A nanobody against bacterial ribosomal protein L7/L12

The starting design was a 116-residue nanobody, modelled against a largely helical surface of bacterial 50S ribosomal protein L7/L12. All structures and binding outcomes described here were predicted by computation, and none was measured.

Target sequence: MLAICIDTIGDKSMTYKLLRNYSSLSLSLIQSRIKNHDTVMEVDILDLDELKKVRALIHDLSSIGTMVTMNDSTGVITLEILNNIITTYEEIAAEREELDALMFDEEE

Starting design: QLQLVESGGGLVQAGGSMRLSCAASGSIRFYNMGWHRQAPGKQRELVAAILTVGPLYDDSVKGRFTISRDNTKNTVYLQMNSLKVEDTAVYYCARLNTGGEPEKYWGQGTQVTVSS

Folding the sequences together gives this model.
């Protein structure tokens, strides 16, 4: 599981709206978790679609001045590490699609 | 270097409407964009943004303001309806980037004055 915590809040109102858009947490729970430096979001690190959503969330948060920390069981996950994970999964998916296309083109 | 030029401001009566434009000298297609405003004696505040997830608004303008973009014209718009006297400010367009700070360059802004 990839855990996301808020380090620095920029625009408070927009930060809360972004976090609520990506999660079902109530506003009061989000505020409490930010105050206590608790996890505001967890995603399955094996889920490519969810990792892409997290990357988009982090980019949007940073655009309004809000910075995050990411952790998994091995420690801190930097944005560079997240990008590498996503790229690796995308490469695997592309290789699989190429192999499927070759098998499909074998019409016999 | 990206240049942003705001226009469309002026004087309007409370309850009226106005559309601001932000012409960019280059492509804005892949960037988060925002409108900020600064009233006399106050700090500059973000009022509307086009983010990856879509548009977001400060609570003070939600339901009244709409941010949009036209990537073929490299232009960002702010449609302002049901204007209030407290909306009086200089409005600035900015490209929003990683790190939470707007790009170094802000245009001169466009004055919006709402009279009662």
């Amino acid at each position: 599981m990839l855990a996301i915590c808020i380090d620095t809040i920029g625009d408070k109102s927009m930060t809360y709206k972004l976090l609520r858009n990506y999660s079902s947490l109530s506003l009061s729970l989000i505020q409490s978790r930010i105050k206590n430096h608790d996890t505001v979001m967890e995603v399955d690190i094996l889920d490519l679609d969810e990792l892409k959503k997290v990357r988009a969330l982090i980019h949007d948060l940073s655009s309004i001045g809000t910075m995050v920390t990411m952790n998994d069981s091995t420690g801190v996950i930097t944005l560079e590490i997240l990008n590498n994970i996503i790229t690796t999964y995308e490469e695997i998916a592309a290789e699989r699609e190429e192999l499927d296309a070759l098998m499909f083109d074998e019409e016999e | 270097q990206l240049q942003l030029v705001e226009s469309g401001g002026g004087l309007v009566q409370a309850g009226g409407s106005m559309r601001l434009s932000c012409a960019a000298s280059g492509s804005i297609r892949f960037y988060n964009m925002g409108w900020h405003r600064q009233a006399p004696g106050k700090q500059r505040e973000l009022v509307a943004a086009i983010l990856t997830v879509g548009p977001l608004y400060d609570d003070s303008v939600k339901g009244r303001f709409t941010i949009s973009r036209d990537n073929t014209k490299n232009t960002v718009y702010l449609q302002m309806n049901s204007l209030k006297v407290e909306d009086t400010a200089v409005y600035y367009c900015a490209r929003l980037n990683t790190g939470g700070e707007p790009e170094k360059y802000w245009g001169q802004g466009t004055q919006v004055t709402v009279s009662s």

Residues are numbered sequentially along each chain, not by an antibody scheme.

CDR2 supplied much of the starting interface. Its Leu51 lay against target Leu18 and Asp60, while Thr52 and Val53 hydrogen-bonded to that aspartate and rested on target Ala56 and Tyr22, respectively. Binder Leu56 also met target Leu18, and framework Leu46 covered target Met14 and Ile64. Target Lys17 formed a hydrogen bond with the backbone of binder Tyr57 and a salt bridge with binder Asp59, while binder Asp58 sat near the like charge of target Asp11. Asn32 in CDR1 and Leu96 in CDR3 converged on target Ser63.

Each variant carried one mutation in the binder and was compared with the parent, meaning the best design up to that point.

1. Aspartate in place of Asn32 was predicted to weaken binding. The CDR1 asparagine had hydrogen-bonded to target Asp60 and Ser63, and the variant could not be placed reliably on the target. Aspartate has a similar shape but lacks the amide donor, and its charge probably repelled target Asp60.

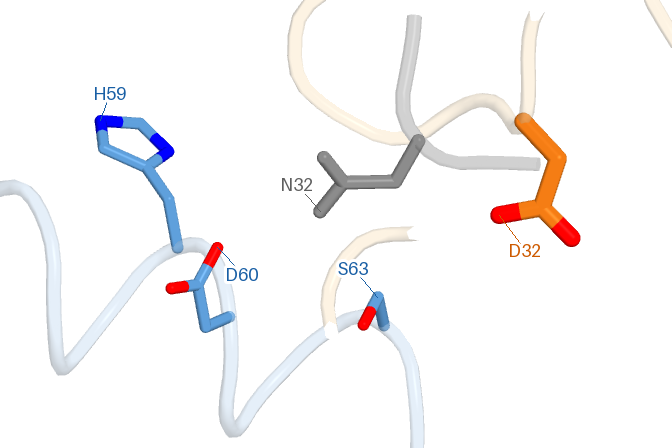
Aspartate (orange) in place of Asn32 (gray), with target His59, Asp60 and Ser63 in blue. Each close-up shows one of several predicted models, with close polar atoms joined by dashes; only those that persist from model to model count as bonds in the text.

2. Arginine in place of Tyr57 gave a poorer predicted binder, with no dependable bound arrangement. This CDR2 residue had engaged target Lys17 through its backbone, which arginine could also offer, so the contacts do not explain the loss.

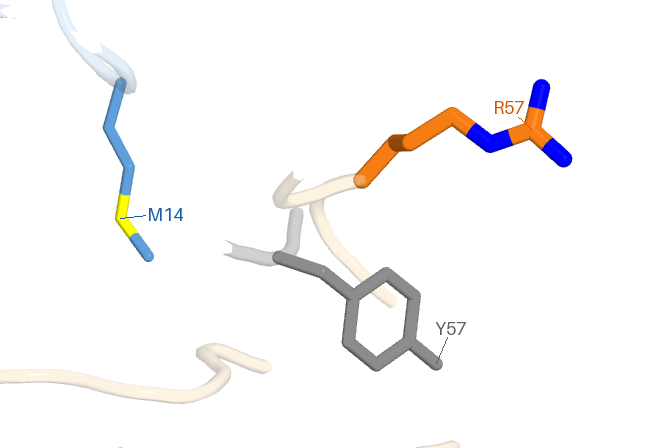
Arginine in place of Tyr57, overlaid on the parent's pose near target Met14.

3. With proline in place of Thr98, predicted binding was weaker. The CDR3 threonine had made no consistent contact with the target, yet the variant's position became uncertain. Proline restricts the backbone and removes its amide hydrogen, which may have disturbed the shape of the loop.

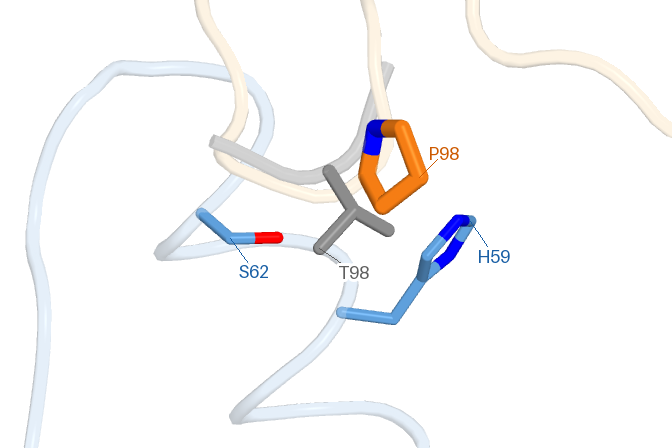
Proline in place of Thr98, overlaid on the parent's pose near target His59 and Ser62.

4. Threonine in place of Leu96 weakened predicted binding. The leucine had rested against target Ser63 from the base of CDR3, and no convincing complex emerged without it. The shorter, more polar threonine may have been unable to fill the same space.

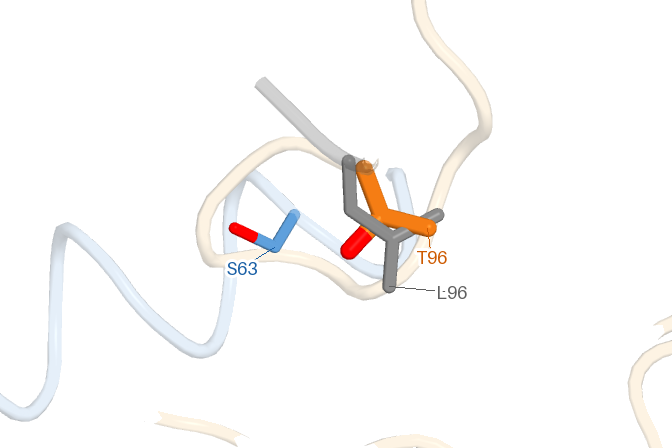
Threonine in place of Leu96, superimposed on the parent's pose beside target Ser63.

5. Methionine in place of Thr52 made a poorer predicted binder. The threonine had touched target Ala56 and bonded to target Asp60 through both backbone and hydroxyl. The variant had no well-defined placement, perhaps because methionine offers no polar group to stand in for that hydroxyl.

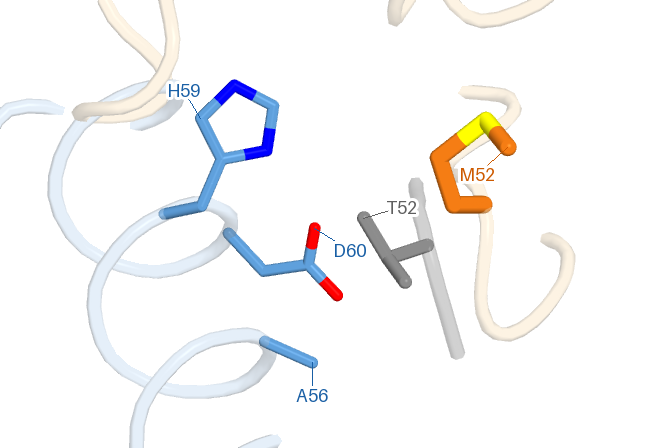
Methionine in place of Thr52, overlaid on the parent's pose with target Ala56, His59 and Asp60.

6. Glutamate in place of Leu51 was predicted to weaken binding. Where leucine had fitted against target Leu18 and Asp60, the variant gave no trustworthy contacts. A carboxylate there would probably pay twice, by shedding water beside a hydrophobic residue and by approaching another acid.

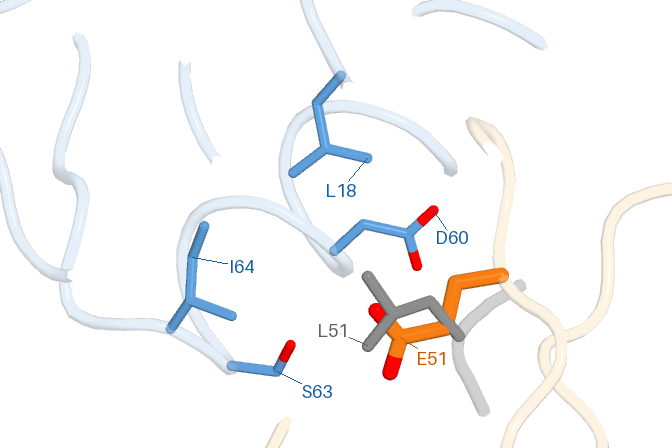
Glutamate in place of Leu51, among target Leu18, Asp60, Ser63 and Ile64.

7. Aspartate in place of Thr52 led to weaker predicted binding and left the complex unresolved. The threonine hydroxyl had been a hydrogen-bond partner for target Asp60. Exchanging it for a negative charge plausibly turned an attraction into a repulsion.

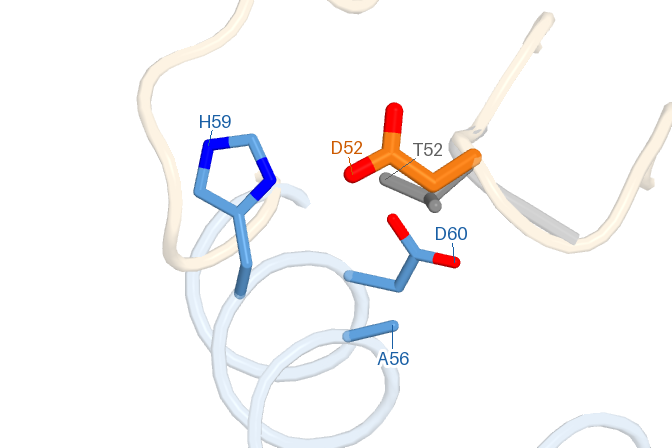
Aspartate in place of Thr52, superimposed on the parent's pose with target Ala56, His59 and Asp60.

8. The variant with tryptophan in place of Leu96 was a poorer predicted binder. No reliable arrangement replaced the leucine's contact with target Ser63. The indole may have been too bulky, which, taken with the threonine result, suggests a site suited to a medium-sized aliphatic group.

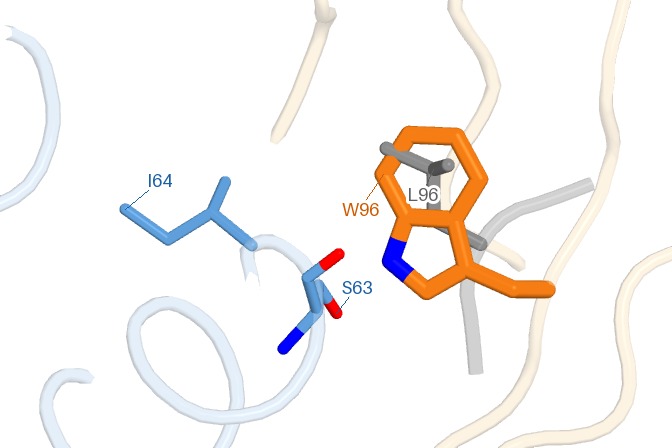
Tryptophan in place of Leu96, overlaid on the parent's pose beside target Ser63 and Ile64.

9. Histidine in place of Leu51 weakened predicted binding, and the starting design remained the parent. The variant found no settled position on the target. Although often uncharged, imidazole is polar and was probably a poor substitute for leucine against target Leu18.

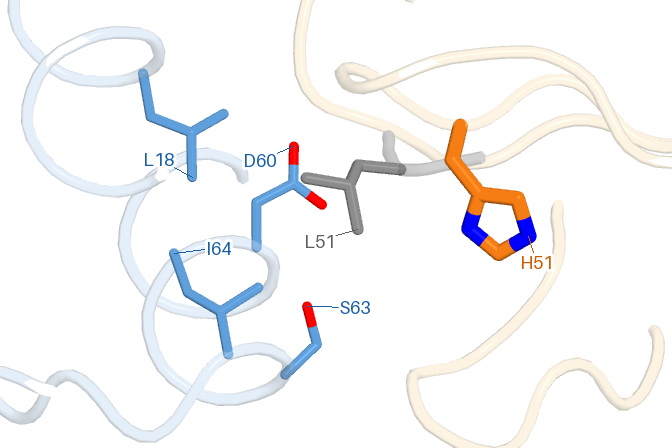
Histidine in place of Leu51, among target Leu18, Asp60, Ser63 and Ile64.

10. Glutamine in place of Gly100 was predicted to strengthen binding, and this variant became the parent. Glycine had only grazed target Ser62, whereas glutamine hydrogen-bonded to target His59 and lay against target Leu79. Elsewhere in CDR3, Asn97 gained a backbone hydrogen bond to target Ser63, and Thr98 came to rest on target His59. The benefit may have come from the new side chain, from a less flexible loop, or from both.

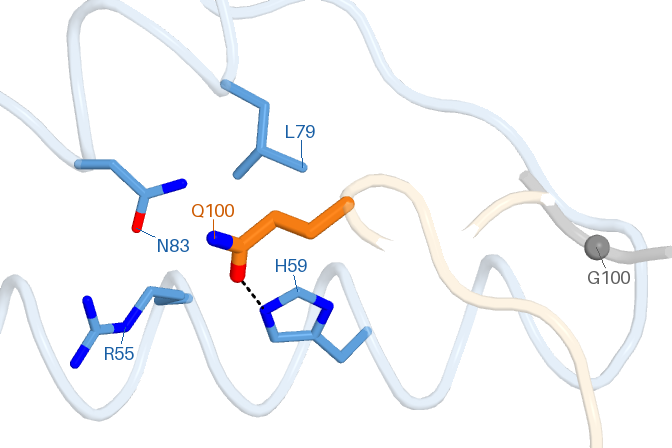
Glutamine in place of Gly100, with the earlier binder overlaid on the new pose near target Arg55, His59, Leu79 and Asn83.

11. With proline in place of Asn97, predicted binding was stronger, and the mutation was kept. The backbone hydrogen bond to target Ser63 persisted and was joined by a bond between the main chains of the two residues. The ring probably held this part of CDR3 in a shape suited to the target helix.

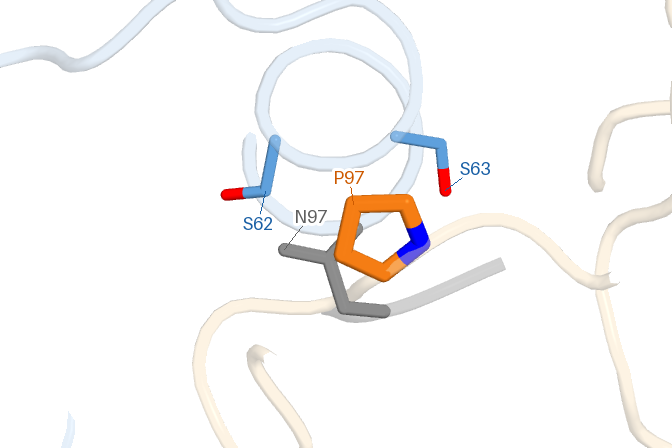
Proline in place of Asn97, beside target Ser62 and Ser63.

12. Asparagine in place of Leu96 gave a far poorer predicted binder. The leucine had still leaned on target Ser63, and even with the CDR3 gains the variant could not be positioned with any certainty. So modest a contact hardly explains so large a loss; the leucine may also have supported the loop itself.

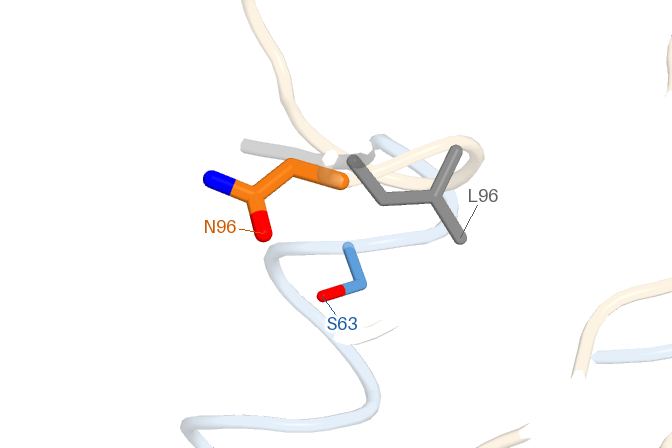
Asparagine in place of Leu96, superimposed on the parent's pose beside target Ser63.

13. Proline in place of Gly99 strengthened predicted binding and joined Pro97 and Gln100 in the parent. Glycine had scarcely reached target Ser62, but the ring nestled against target His59, Ser62 and Leu79. The close approach of binder Asp58 to target Asp11 also disappeared. Added nonpolar surface and a stiffer loop are both plausible causes.

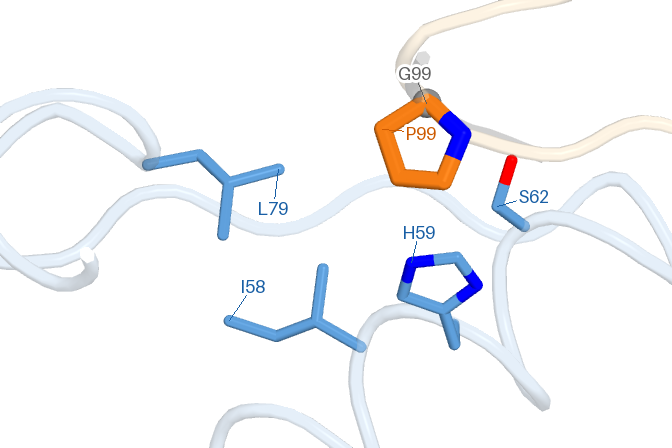
Proline in place of Gly99, with target Ile58, His59, Ser62 and Leu79.

14. Serine in place of Gln100 left predicted binding about the same, so glutamine stayed. In this parent, glutamine only brushed target His59, Leu79 and Asn83, and serine made no lasting contact. With Pro99 present, the long side chain appeared to be dispensable.

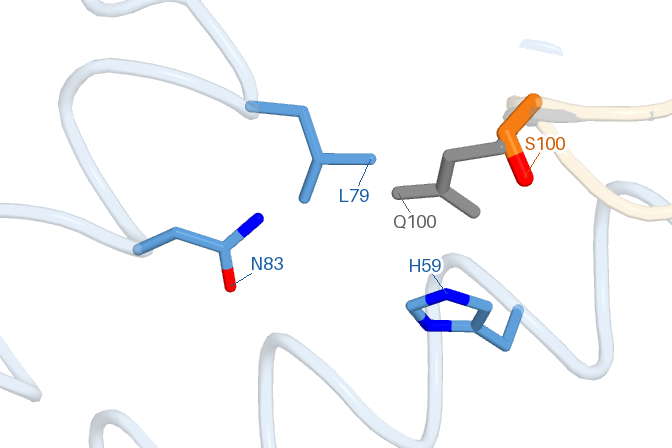
Serine in place of Gln100, near target His59, Leu79 and Asn83.

15. Glutamine in place of Thr52 produced a comparable predicted binder and was not carried forward. It gave up the side-chain hydrogen bond to target Asp60 but kept the backbone one, bonded to target His59, and lay along target Ala56, His59 and Asp60. A neutral polar side chain could apparently trade one partner for another, although methionine and aspartate had been tested in an earlier parent, which limits the comparison.

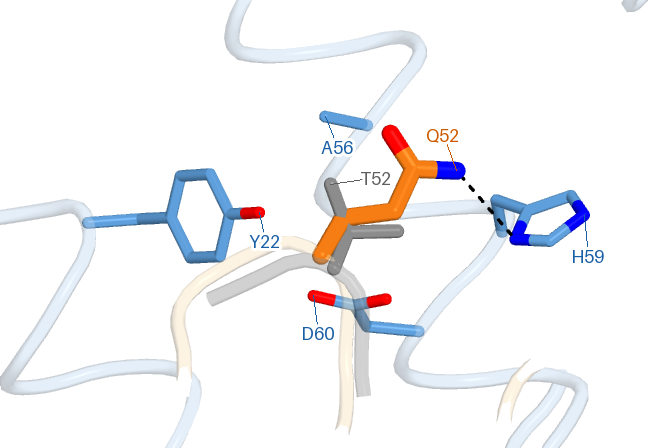
Glutamine in place of Thr52, with target Tyr22, Ala56, His59 and Asp60.

16. Threonine in place of Pro97 was predicted to weaken binding. It kept a backbone hydrogen bond to target Ser63 but lost the packing and the bond between main chains. New hydrogen bonds to target Ser62, from its hydroxyl and from the backbone of binder Thr98, did not compensate, consistent with a role for proline's rigidity.

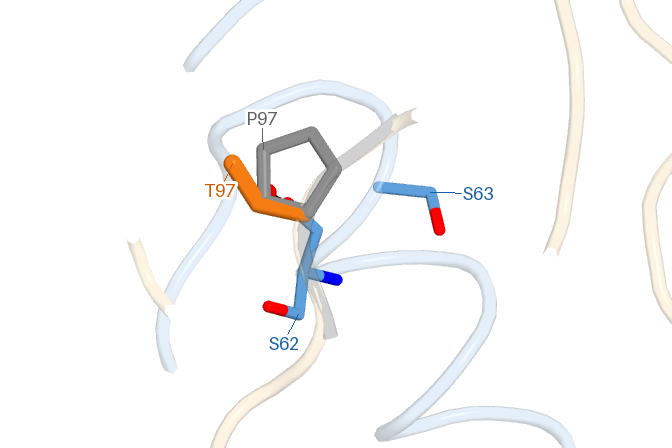
Threonine in place of Pro97, beside target Ser62 and Ser63.

17. With leucine in place of Thr98, predicted binding was essentially unchanged, and the parent was retained. Threonine had rested on target His59, while leucine merely skimmed target His59, Ser62 and Ser63. This tolerance suggests that the earlier loss with proline here arose in the backbone.

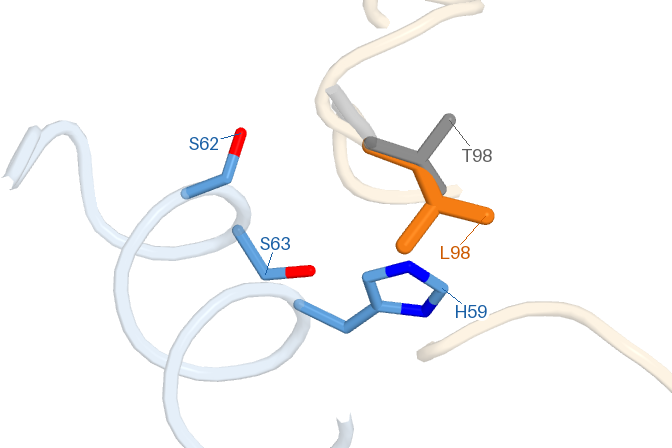
Leucine in place of Thr98, near target His59, Ser62 and Ser63.

18. Phenylalanine in place of Leu51 made a better predicted binder, which became the parent. The ring preserved the contacts with target Leu18 and Asp60 and extended to target Ile64. Binder Leu56 lost a contact with target Met14, and binder Pro97 lost its hydrogen bonds to target Ser63. Fuller hydrophobic packing presumably outweighed these losses, in keeping with the poor results for polar glutamate and histidine.

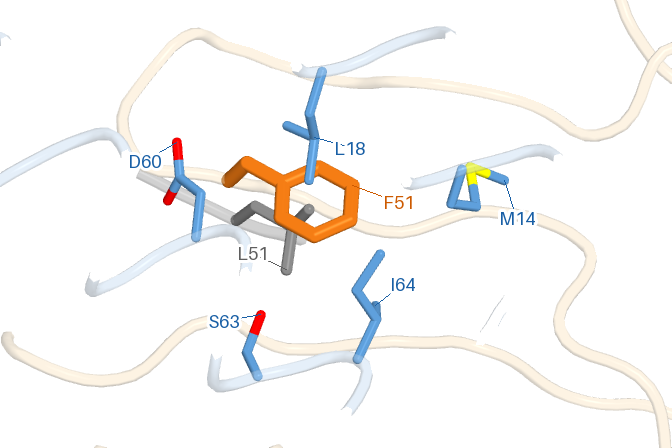
Phenylalanine in place of Leu51, among target Met14, Leu18, Asp60, Ser63 and Ile64.

19. Threonine in place of Val53 resulted in weaker predicted binding. It kept the contact with target Tyr22 and the backbone bond to target Asp60, and added a side-chain bond to that aspartate, while binder Phe51 reached target Met14. Contact with target Asn21 was lost, however. The new hydrogen bond may not have repaid the cost of taking a hydroxyl out of water and putting it where a methyl group had fitted.

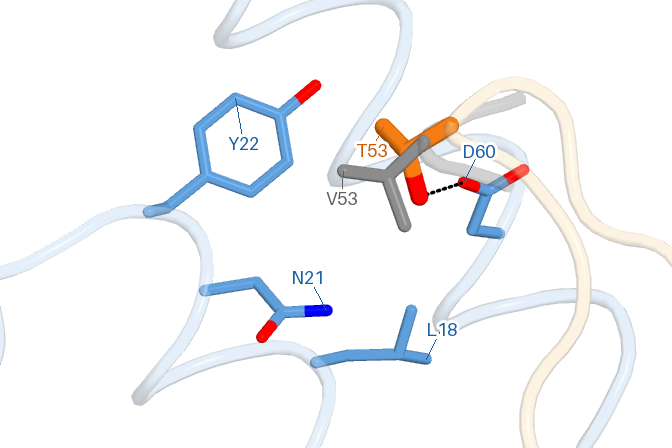
Threonine in place of Val53, with target Leu18, Asn21, Tyr22 and Asp60.

The best design overall was variant 18, with phenylalanine in place of Leu51, prolines in place of Asn97 and Gly99, and glutamine in place of Gly100. It was a far better predicted binder than the starting design, and its interface was modelled with confidence.

Final design: QLQLVESGGGLVQAGGSMRLSCAASGSIRFYNMGWHRQAPGKQRELVAAIFTVGPLYDDSVKGRFTISRDNTKNTVYLQMNSLKVEDTAVYYCARLPTPQEPEKYWGQGTQVTVSS

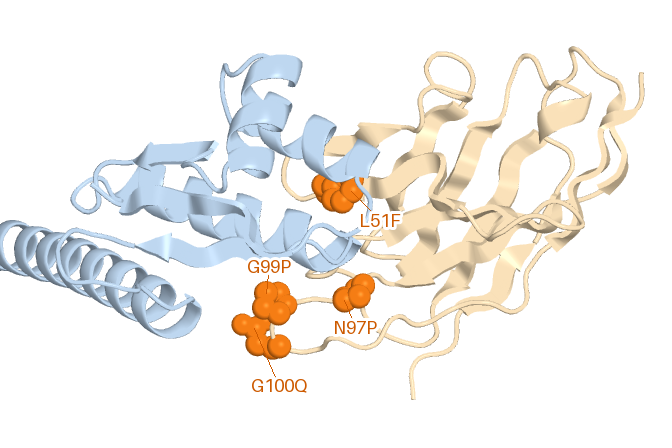
The whole final complex, with the target in pale blue, the binder in pale orange and the side chains that differ from the start as orange spheres.

For this target, the predictions favored hydrogen bonds to its Asp60 and Ser63, surrounded by nonpolar packing. Binder position 51 did best with a large hydrophobic ring spanning target Leu18, Asp60 and Ile64, and position 53 with valine against target Asn21 and Tyr22. Neutral donors suited the neighborhood of target Asp60: asparagine at binder position 32, and threonine or glutamine at 52. Binder Leu46, Leu56 and the salt bridge from binder Asp59 to target Lys17 completed this side of the interface, but were never varied.

In CDR3, the predictions favored leucine at 96 and prolines at 97 and 99, which together lay against target His59, Ser62, Ser63 and Leu79. Position 98 accepted threonine or leucine. At 100, glutamine improved on glycine, and serine served about as well once Pro99 was present.

The predictions disfavored acids at binder positions 32, 51 and 52, polar replacements at 51 and 53, methionine at 52, arginine at 57, proline at 98, and every tested substitute for Leu96. Proline helped only at particular positions, and an extra hydrogen bond was no guarantee of stronger predicted binding.